# Fitting an antibody to an acyl carrier protein

An acidic protein surface poses an awkward chemical problem. Its carboxylates attract positive charge, but they are also comfortable in water, and a binder must compensate for any water it displaces. The target here, an acyl carrier protein from Bacteroidota, offered helices and loops rich in glutamate and aspartate, with hydrophobic residues scattered among them.

Target sequence: MKNQEIIEKINGFLVEEFEVDADKITPEANLKETLGLDSLDYVDLVVVIESNFGFKVKGEDFVGIVNFQDFYNYILSKVGEKQEVK

Starting antibody Fv: VH: EVQLVESGGGLVQPGRSLRLSCTASGFKFKYYSMSWVRQAPGKGLEWVAEIRYKVKDYHTEYAESVKGRFTISRDDSKSIVYLQMNSLRTEDTALYYCTRRRRVFRPRRGYSRSRLGVWGKGTTVTVSS VL: DIQMTQSPSSVSASVGDRVTITCRASQSISNELNWYQQKPGKAPKLLIYAASRLQSGVPSRFSGSGSGTDFTLTISSLQPEDFASYFCQQSLDNRLTFGGGTKVEME

Predicted starting complex, target first:
């Protein structure tokens, strides 16, 4: 799966499933502020990430994720690790 | 502003074909599922077809009444959804609305909130001899 | 396909009246039910989704209730702009279906 396909997949479920305003999704935008999600929504987001990408998300994995580029880099890294282990 | 503008309606004879277009603006079209809903004169609403977006492999679904005759498609570069209508019947006479479908799934909240939140003004198709 | 049976087909009412519209699904749809308002010559407008949640900008006089197979739309005090047709719609199945509609008209 190409990096751009992964990024589009992320943005797609954020917009459609979590009602995030697509116009506000930019690499530099603050993730927490833009998502506007509460703690239950973050649990659902973890489920959606695991379902779409097939890797397990740990709570400590979100430490240091500030903007959308950080979020994309996290997921791209995890997908890369999964592909390497095969 | 979010807008959907339908075009391509008209008067056609039974058995002929027509292609409807819906031009979207004011939102990032490529992230949304799109639908067509029709309303025969003086009648209720009938969902016709849906196309999902690229990440969902552009999956399509059709009402049984149109399956095999109608084809929904989209061009994300132009922000247009199409409805190709073949083998038209008099029963297909209706005002055809383009709609934006939001498919919301919240497993931890235990519900889905799928809905048709944005509608165009429609384009009229009349099928008669 | 999931059949949606809506009643009544029409209601004659006056400003200030309480109006109740019902919708029944042919099988359980949990809370996957939406309500739409359509004024003459206009496109439908979403009022309520997930059986009971108001769409942004919809007045609080509109309310929805029910789950499973039986659902109700209530207008607590009818206003002049509420004379319209109302449709329920299930969203459980990918093949969406609508109720037959209820026309609310001035007495």
């Amino acid at each position: 799966m190409k990096n751009q396909e992964i990024i589009e997949k992320i943005n797609g479920f954020l917009v459609e499933e979590f009602e995030v305003d697509a116009d506000k999704i930019t690499p530099e935008a603050n993730l927490k502020e833009t998502l506007g999600l509460d703690s239950l929504d973050y649990v659902d987001l973890v489920v959606v990430i695991e379902s779409n990408f097939g890797f397990k998300v740990k709570g400590e994995d979100f430490v240091g994720i500030v903007n959308f580029q950080d979020f994309y880099n996290y997921i791209l890294s995890k997908v890369g690790e999964k592909q390497e282990v095969k | 502003e979010v807008q959907l503008v339908e075009s391509g309606g008209g008067l056609v004879q039974p058995g002929r074909s027509l292609r409807l277009s819906c031009t979207a603006s004011g939102f990032k079209f490529k992230y949304y599922s799109m639908s067509w809903v029709r309303q025969a004169p003086g009648k209720g609403l009938e969902w016709v077809a849906e196309i999902r977006y690229k990440v969902k492999d552009y999956h399509t679904e059709y009402a049984e009444s149109v399956k095999g005759r109608f084809t929904i498609s989209r061009d994300d570069s132009k922000s247009i959804v199409y409805l190709q209508m073949n083998s038209l019947r008099t029963e297909d006479t209706a005002l055809y609305y383009c709609t934006r479908r939001r498919r919301v799934f919240r497993p931890r909240r235990g519900y889905s909130r799928s809905r048709l939140g944005v509608w165009g003004k429609g384009t009229t198709v009349t099928v008669s001899s | 396909d999931i059949q949606m049976t809506q009643s009544p087909s029409s209601v004659s009412a006056s400003v200030g009246d309480r109006v109740t519209i019902t919708c029944r699904a042919s099988q359980s749809i949990s809370n996957e039910l939406n309500w739409y308002q359509q004024k003459p010559g206009k496109a439908p407008k979403l009022l309520i989704y997930a059986a009971s949640r108001l769409q942004s900008g919809v007045p609080s006089r509109f309310s929805g209730s029910g789950s499973g197979t039986d659902f109700t739309l209530t207008i607590s005090s009818l206003q002049p702009e509420d004379f319209a047709s109302y449709f329920c719609q299930q969203s459980l199945d990918n093949r969406l279906t609508f109720g037959g509609g209820t026309k609310v008209e001035m007495e």

Every structure described here, like every gain or loss in binding, was a computational estimate rather than a measurement. A script chose the mutations and applied them to the current lead, the best design up to that point. Residues are numbered sequentially along each chain, not by an antibody convention.

## Step 1: Heavy-chain Y31T

The sequence containing Y31T was predicted to bind more loosely than the starting design. A small hydroxyl-bearing side chain replaced an aromatic one in CDR-H1. Neither antibody could be placed reliably on the target, so contacts could not explain the loss. The starting design remained the current lead.

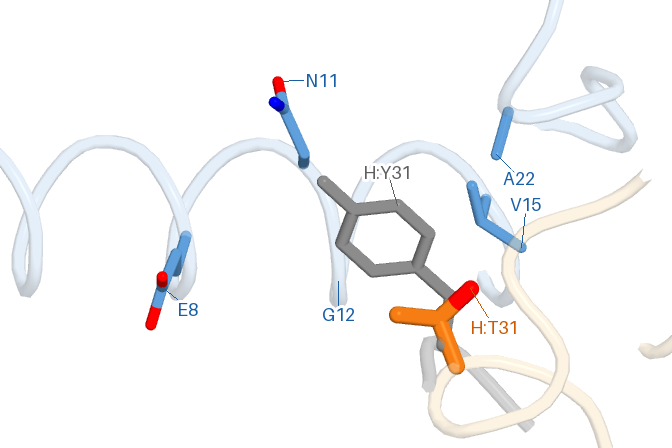
Heavy-chain Y31T, with the old side chain in gray, the new one in orange, and target E8, N11, G12, V15 and A22 in blue. Only one of the repeated predictions is pictured each time, with dashes for its possible hydrogen bonds; the description keeps to bonds found in a majority of the models.

## Step 2: Heavy-chain Y31V/R52Y/R106I/R109Y

With Y31V/R52Y/R106I/R109Y applied, modelled binding was reduced. CDR-H1 lost a ring, while CDR-H2 and CDR-H3 lost arginines. Less positive charge may have meant less attraction, but no dependable structure supported that inference. The set was discarded.

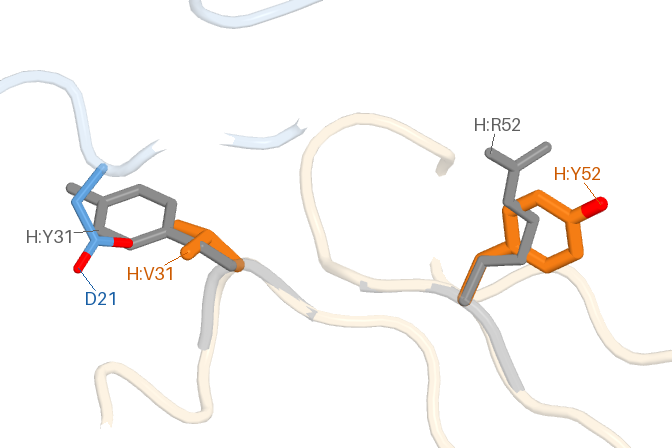
Heavy-chain Y31V/R52Y with target D21, the old binder overlaid on the new pose.

## Step 3: Heavy-chain K28F/K54A/F105I/R115L

As for K28F/K54A/F105I/R115L, the antibody ended up with worse predicted binding. Each heavy-chain CDR traded a basic residue for a nonpolar one, and CDR-H3 also lost a phenyl ring. The binding geometry stayed uncertain, and the mutations were dropped.

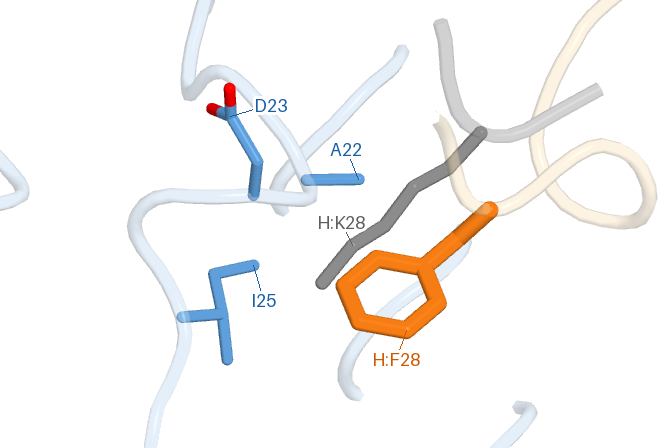
Heavy-chain K28F with target A22, D23 and I25.

## Step 4: Heavy-chain R52H

The R52H variant was computed to hold the target more loosely. Histidine is shorter than arginine and mostly neutral, so this CDR-H2 position may have needed reach or charge, although no contacts could be trusted. Arginine stayed.

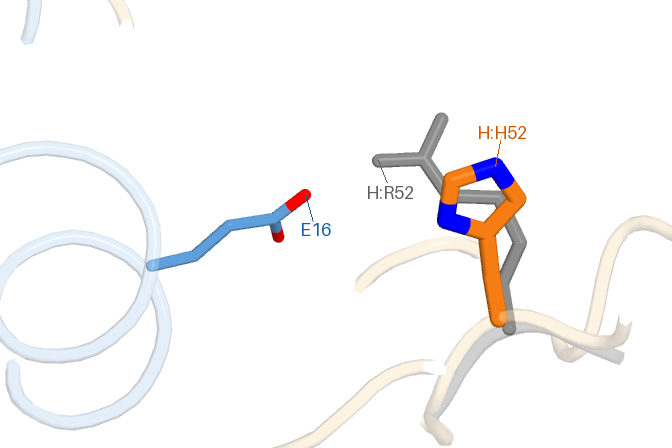
Heavy-chain R52H with target E16.

## Step 5: Heavy-chain Y31A/K54H

With Y31A/K54H in place, expected binding fell below that of the current lead, which was kept. The pair removed a ring from CDR-H1 and a charge from CDR-H2. Their effects could not be separated, and the complex remained poorly defined.

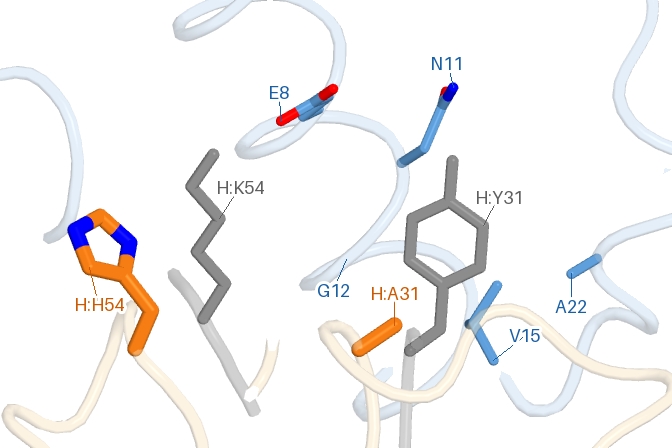
Heavy-chain Y31A/K54H with target E8, N11, G12, V15 and A22.

## Step 6: Heavy-chain P107S/R108H/R109N/R115Q

P107S/R108H/R109N/R115Q left the antibody binding worse in the prediction. CDR-H3 gave up a rigid proline and several arginines for polar residues. Added flexibility or lost charge could have mattered, but there was no credible pose to judge from. None of the changes was kept.

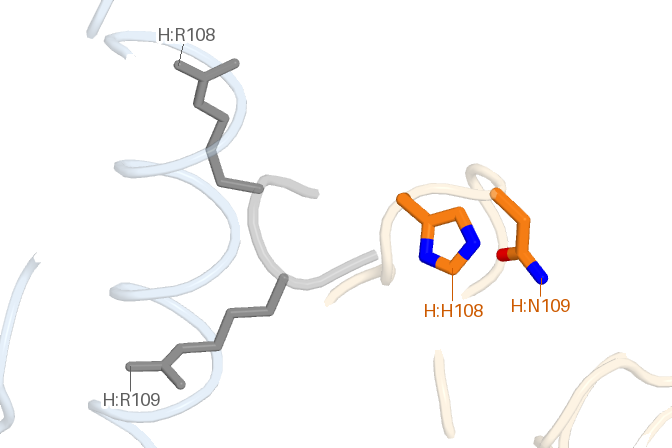
Heavy-chain R108H/R109N, the old binder overlaid on the new pose, with no target residue near enough to draw.

## Step 7: Heavy-chain Y31H/P107K

The sequence carrying Y31H/P107K was predicted to bind less tightly and was set aside. It added positive charge to CDR-H3 while shrinking a CDR-H1 ring. Its placement was unresolved, but extra charge evidently did not guarantee a gain.

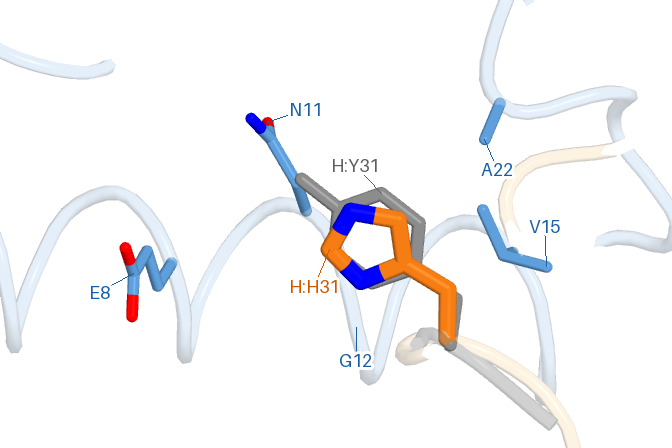
Heavy-chain Y31H with target E8, N11, G12, V15 and A22.

## Step 8: Heavy-chain Y53R/R103Y/F105L/R115Y

With Y53R/R103Y/F105L/R115Y applied, computed binding declined. CDR-H2 gained an arginine, while CDR-H3 exchanged arginines for tyrosines and phenylalanine for leucine. No reliable interface emerged to explain the result, and the starting design was still the current lead.

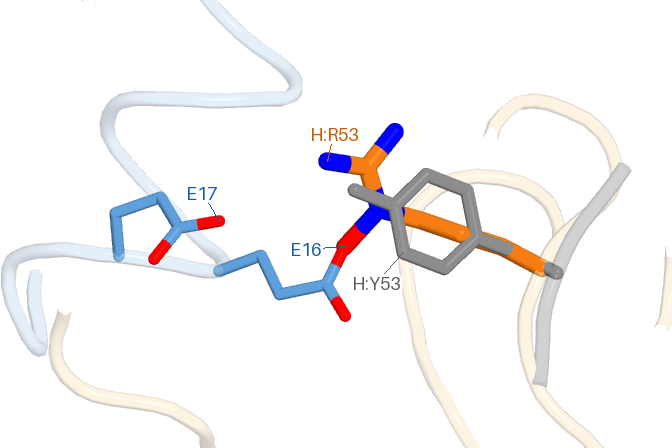
Heavy-chain Y53R with target E16 and E17, the old binder overlaid on the new pose.

## Step 9: Heavy-chain Y53A/F105N

As for Y53A/F105N, the antibody ended up with far better predicted binding and became the current lead. Where the starting design had no settled position, this one had a defined interface. Heavy-chain A53 in CDR-H2 rested against target E16, and heavy-chain N105 in CDR-H3 formed a backbone-to-backbone hydrogen bond with target E17.

Alanine may have let CDR-H2 approach a helix that a bulky side chain would crowd. Asparagine may have suited the polar surroundings, or the loop shape needed for backbone pairing. Because they arrived together, neither could take sole credit.

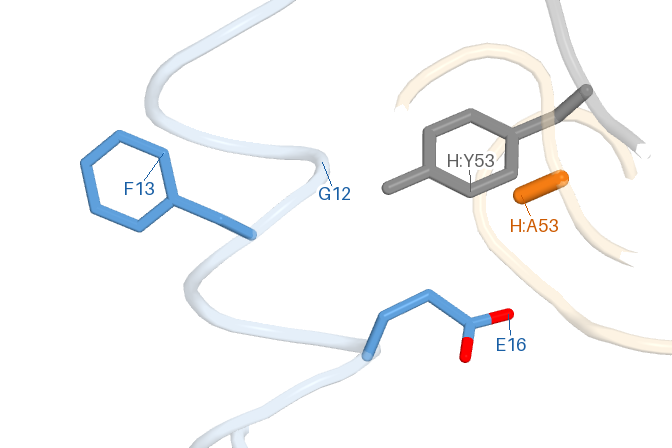
Heavy-chain Y53A with target G12, F13 and E16.

## Step 10: Heavy-chain Y31N

The sequence containing Y31N was modelled as binding far more loosely. In the current lead, heavy-chain Y31 lay across target N11, G12, V15 and A22. With asparagine, the antibody could no longer be placed with confidence.

Glycine leaves a shallow hollow on a helix, which a broad ring can cover while touching nonpolar neighbours. Asparagine was probably too small and polar for that job, and tyrosine was retained.

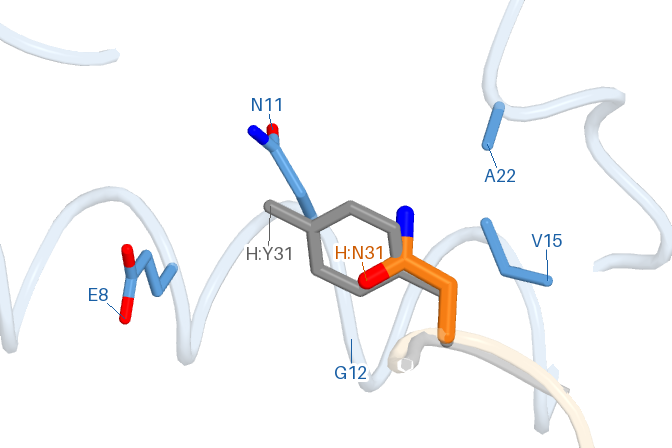
Heavy-chain Y31N overlaid on the earlier pose, with target E8, N11, G12, V15 and A22.

## Step 11: Heavy-chain Y31R/R115A

With Y31R/R115A applied, predicted binding dropped sharply and the pose became uncertain. The pair removed the same tyrosine packing, along with a salt bridge from heavy-chain R115 in CDR-H3 to target E19. Step 10 suggested that losing the ring could be enough, though the bridge may also have contributed. Both mutations were rejected.

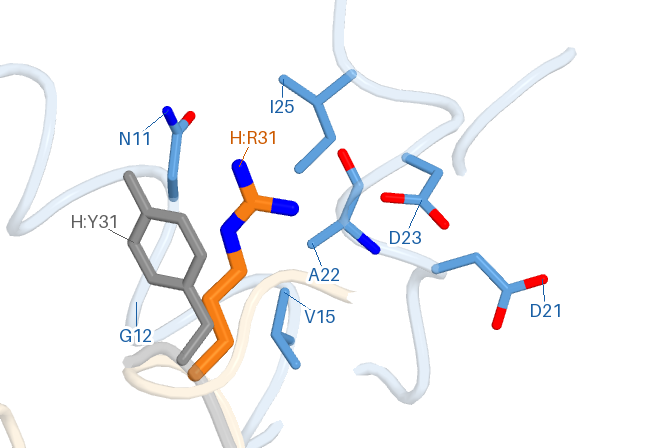
Heavy-chain Y31R overlaid on the earlier pose, with target residues including N11, G12, V15 and A22.

## Step 12: Heavy-chain N105T

N105T left the antibody with worse computed binding, so asparagine stayed. The backbone hydrogen bond to target E17 gave way to a glancing contact. Elsewhere in CDR-H3, heavy-chain R102 lost its hydrogen bond to the target E19 backbone, and heavy-chain R106 and R109 lost their packing against target F18 and D41, respectively.

A side chain can govern a bond that it does not make itself. Threonine branches right beside the backbone and favors different conformations from asparagine, so it may have shifted the loop.

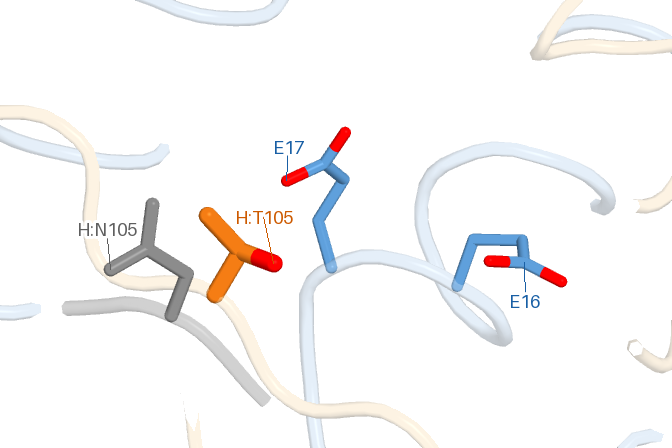
Heavy-chain N105T with target E16 and E17.

## Step 13: Heavy-chain Y32G/R113K

The Y32G/R113K sequence was expected to bind much more loosely and was discarded. Heavy-chain Y32 in CDR-H1 had touched target V15 and A22 and hydrogen-bonded to the A22 backbone. Heavy-chain R113 in CDR-H3 had formed a salt bridge with target E19.

The variant had no trustworthy pose. Glycine removed an entire side chain while lysine preserved the charge, making Y32G the likelier cause, though it was never tested alone.

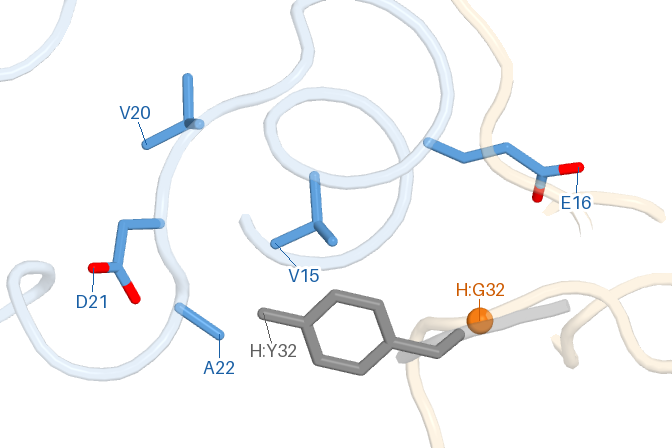
Heavy-chain Y32G with target V15, E16, V20, D21 and A22.

## Step 14: Heavy-chain V104K

With V104K applied, predicted binding was enhanced, and the variant became the current lead. The CDR-H3 valine had packed against target F18 and E19. Lysine kept that packing and added a salt bridge to target D41, plausibly because its hydrocarbon stem could stand in for valine while its charged tip reached farther.

Other contacts shifted too. Target E16 gained a hydrogen bond from the heavy-chain A53 backbone and packing from heavy-chain K56, while heavy-chain R103 paired backbones with target E19. In exchange, heavy-chain R102 lost its salt bridge to target D21, heavy-chain R106 its packing against target F18, and heavy-chain R108 its backbone hydrogen bond to target D44. The benefit may have reflected this whole rearrangement.

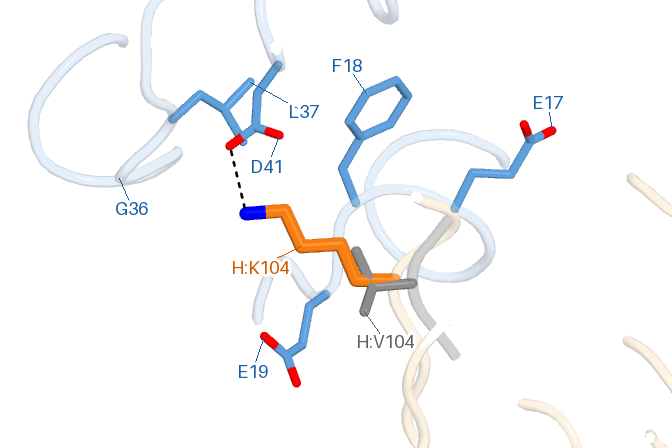
Heavy-chain V104K with target E17, F18, E19, G36, L37 and D41.

## Step 15: Heavy-chain Y31W/S33E/A53Y/R113S

As for Y31W/S33E/A53Y/R113S, modelled binding ended up far worse, with no clear placement on the target. The set enlarged the ring over target G12 and removed a salt bridge to target E19. It also changed heavy-chain S33 and A53, both hydrogen-bond partners of target E16.

Glutamate could have repelled that carboxylate, and the restored tyrosine could have crowded it. No single cause was isolated, and the current lead stood.

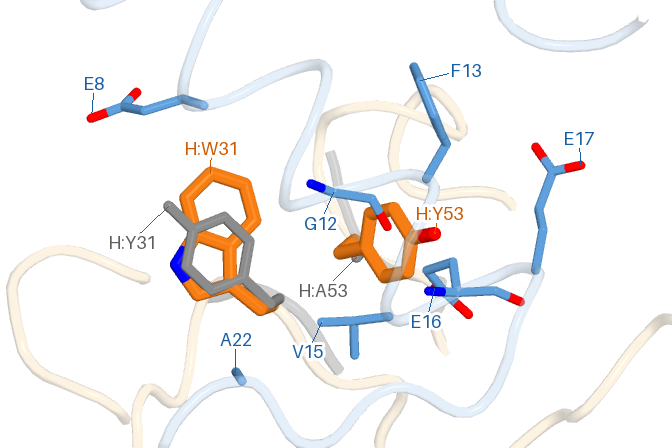
Heavy-chain Y31W/A53Y overlaid on the earlier pose, with target residues including G12, F13, V15 and E16.

## Step 16: Heavy-chain R103F/R108S/R113Y/R115Y

The sequence containing R103F/R108S/R113Y/R115Y was predicted to bind more tightly and became the current lead. Each of these CDR-H3 arginines had made a salt bridge. Heavy-chain F103 instead packed against target E16, keeping the backbone bond to target E19. Heavy-chain S108 still touched target V43 and now hydrogen-bonded to target D44 through both backbone and side chain. Heavy-chain Y113 and Y115 each offered target E19 packing and a hydrogen bond.

Beyond these sites, the heavy-chain S33 backbone bonded to target E16, and heavy-chain R102 engaged the target V20 backbone and regained its bridge to target D21. Step 14's bridge to target D41 disappeared, as did the contacts it had added at target E16.

Neutral partners may have satisfied the carboxylates at a lower cost in shed water, while easing repulsion within an arginine-rich loop. The gain belonged to the set as a whole.

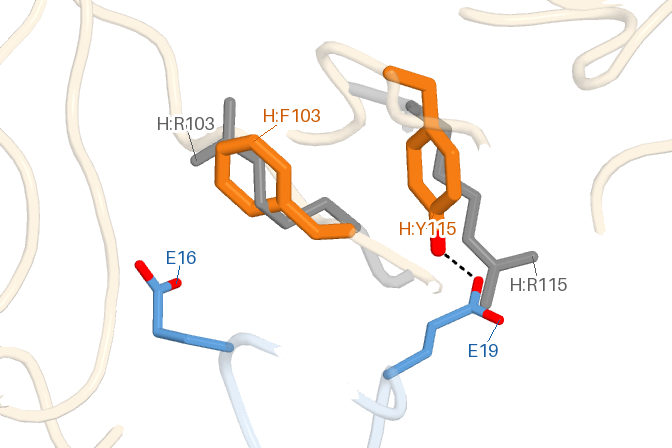
Heavy-chain R103F/R115Y with target E16 and E19.

## The resulting design

The best design came from step 16 and carried heavy-chain Y53A/R103F/V104K/F105N/R108S/R113Y/R115Y, with the light-chain sequence unchanged. Its predicted binding was far better than at the start, and its interface was modelled with confidence.

Final sequence: VH: EVQLVESGGGLVQPGRSLRLSCTASGFKFKYYSMSWVRQAPGKGLEWVAEIRAKVKDYHTEYAESVKGRFTISRDDSKSIVYLQMNSLRTEDTALYYCTRRRFKNRPSRGYSYSYLGVWGKGTTVTVSS VL: DIQMTQSPSSVSASVGDRVTITCRASQSISNELNWYQQKPGKAPKLLIYAASRLQSGVPSRFSGSGSGTDFTLTISSLQPEDFASYFCQQSLDNRLTFGGGTKVEME

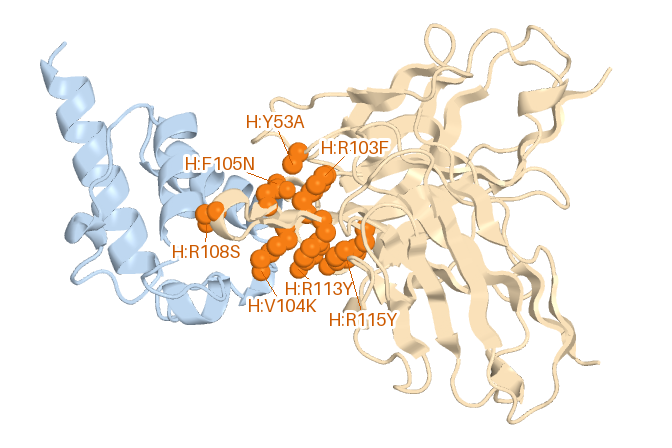
The final complex, with the target in pale blue, the binder in pale orange and side chains that differ from the start as orange spheres.

## What this target wants from a binder

Along the target helix spanning E8 to E17, the predictions favored tyrosines at heavy-chain 31 and 32, covering target V15 and nearby A22. Target E16 was suited by a small hydrogen-bond donor at heavy-chain 33, arginine at 52 and a small residue at 53.

In CDR-H3, they favored backbone pairing from heavy-chain F103 and N105 to target E19 and E17, with lysine at heavy-chain 104. Heavy-chain R102, R106 and R109 supplied charge to target D21, D41 and D44. Hydroxyl-bearing side chains at heavy-chain 108, 113 and 115, favored as part of a set, met target D44 and E19.

The predictions argued against replacing the CDR-H1 tyrosines or putting threonine at heavy-chain 105 and, less directly, against bulk at heavy-chain 53 or an acid at 33. Even on this acidic surface, they favored close fit and well-placed hydrogen bonds over sheer positive charge.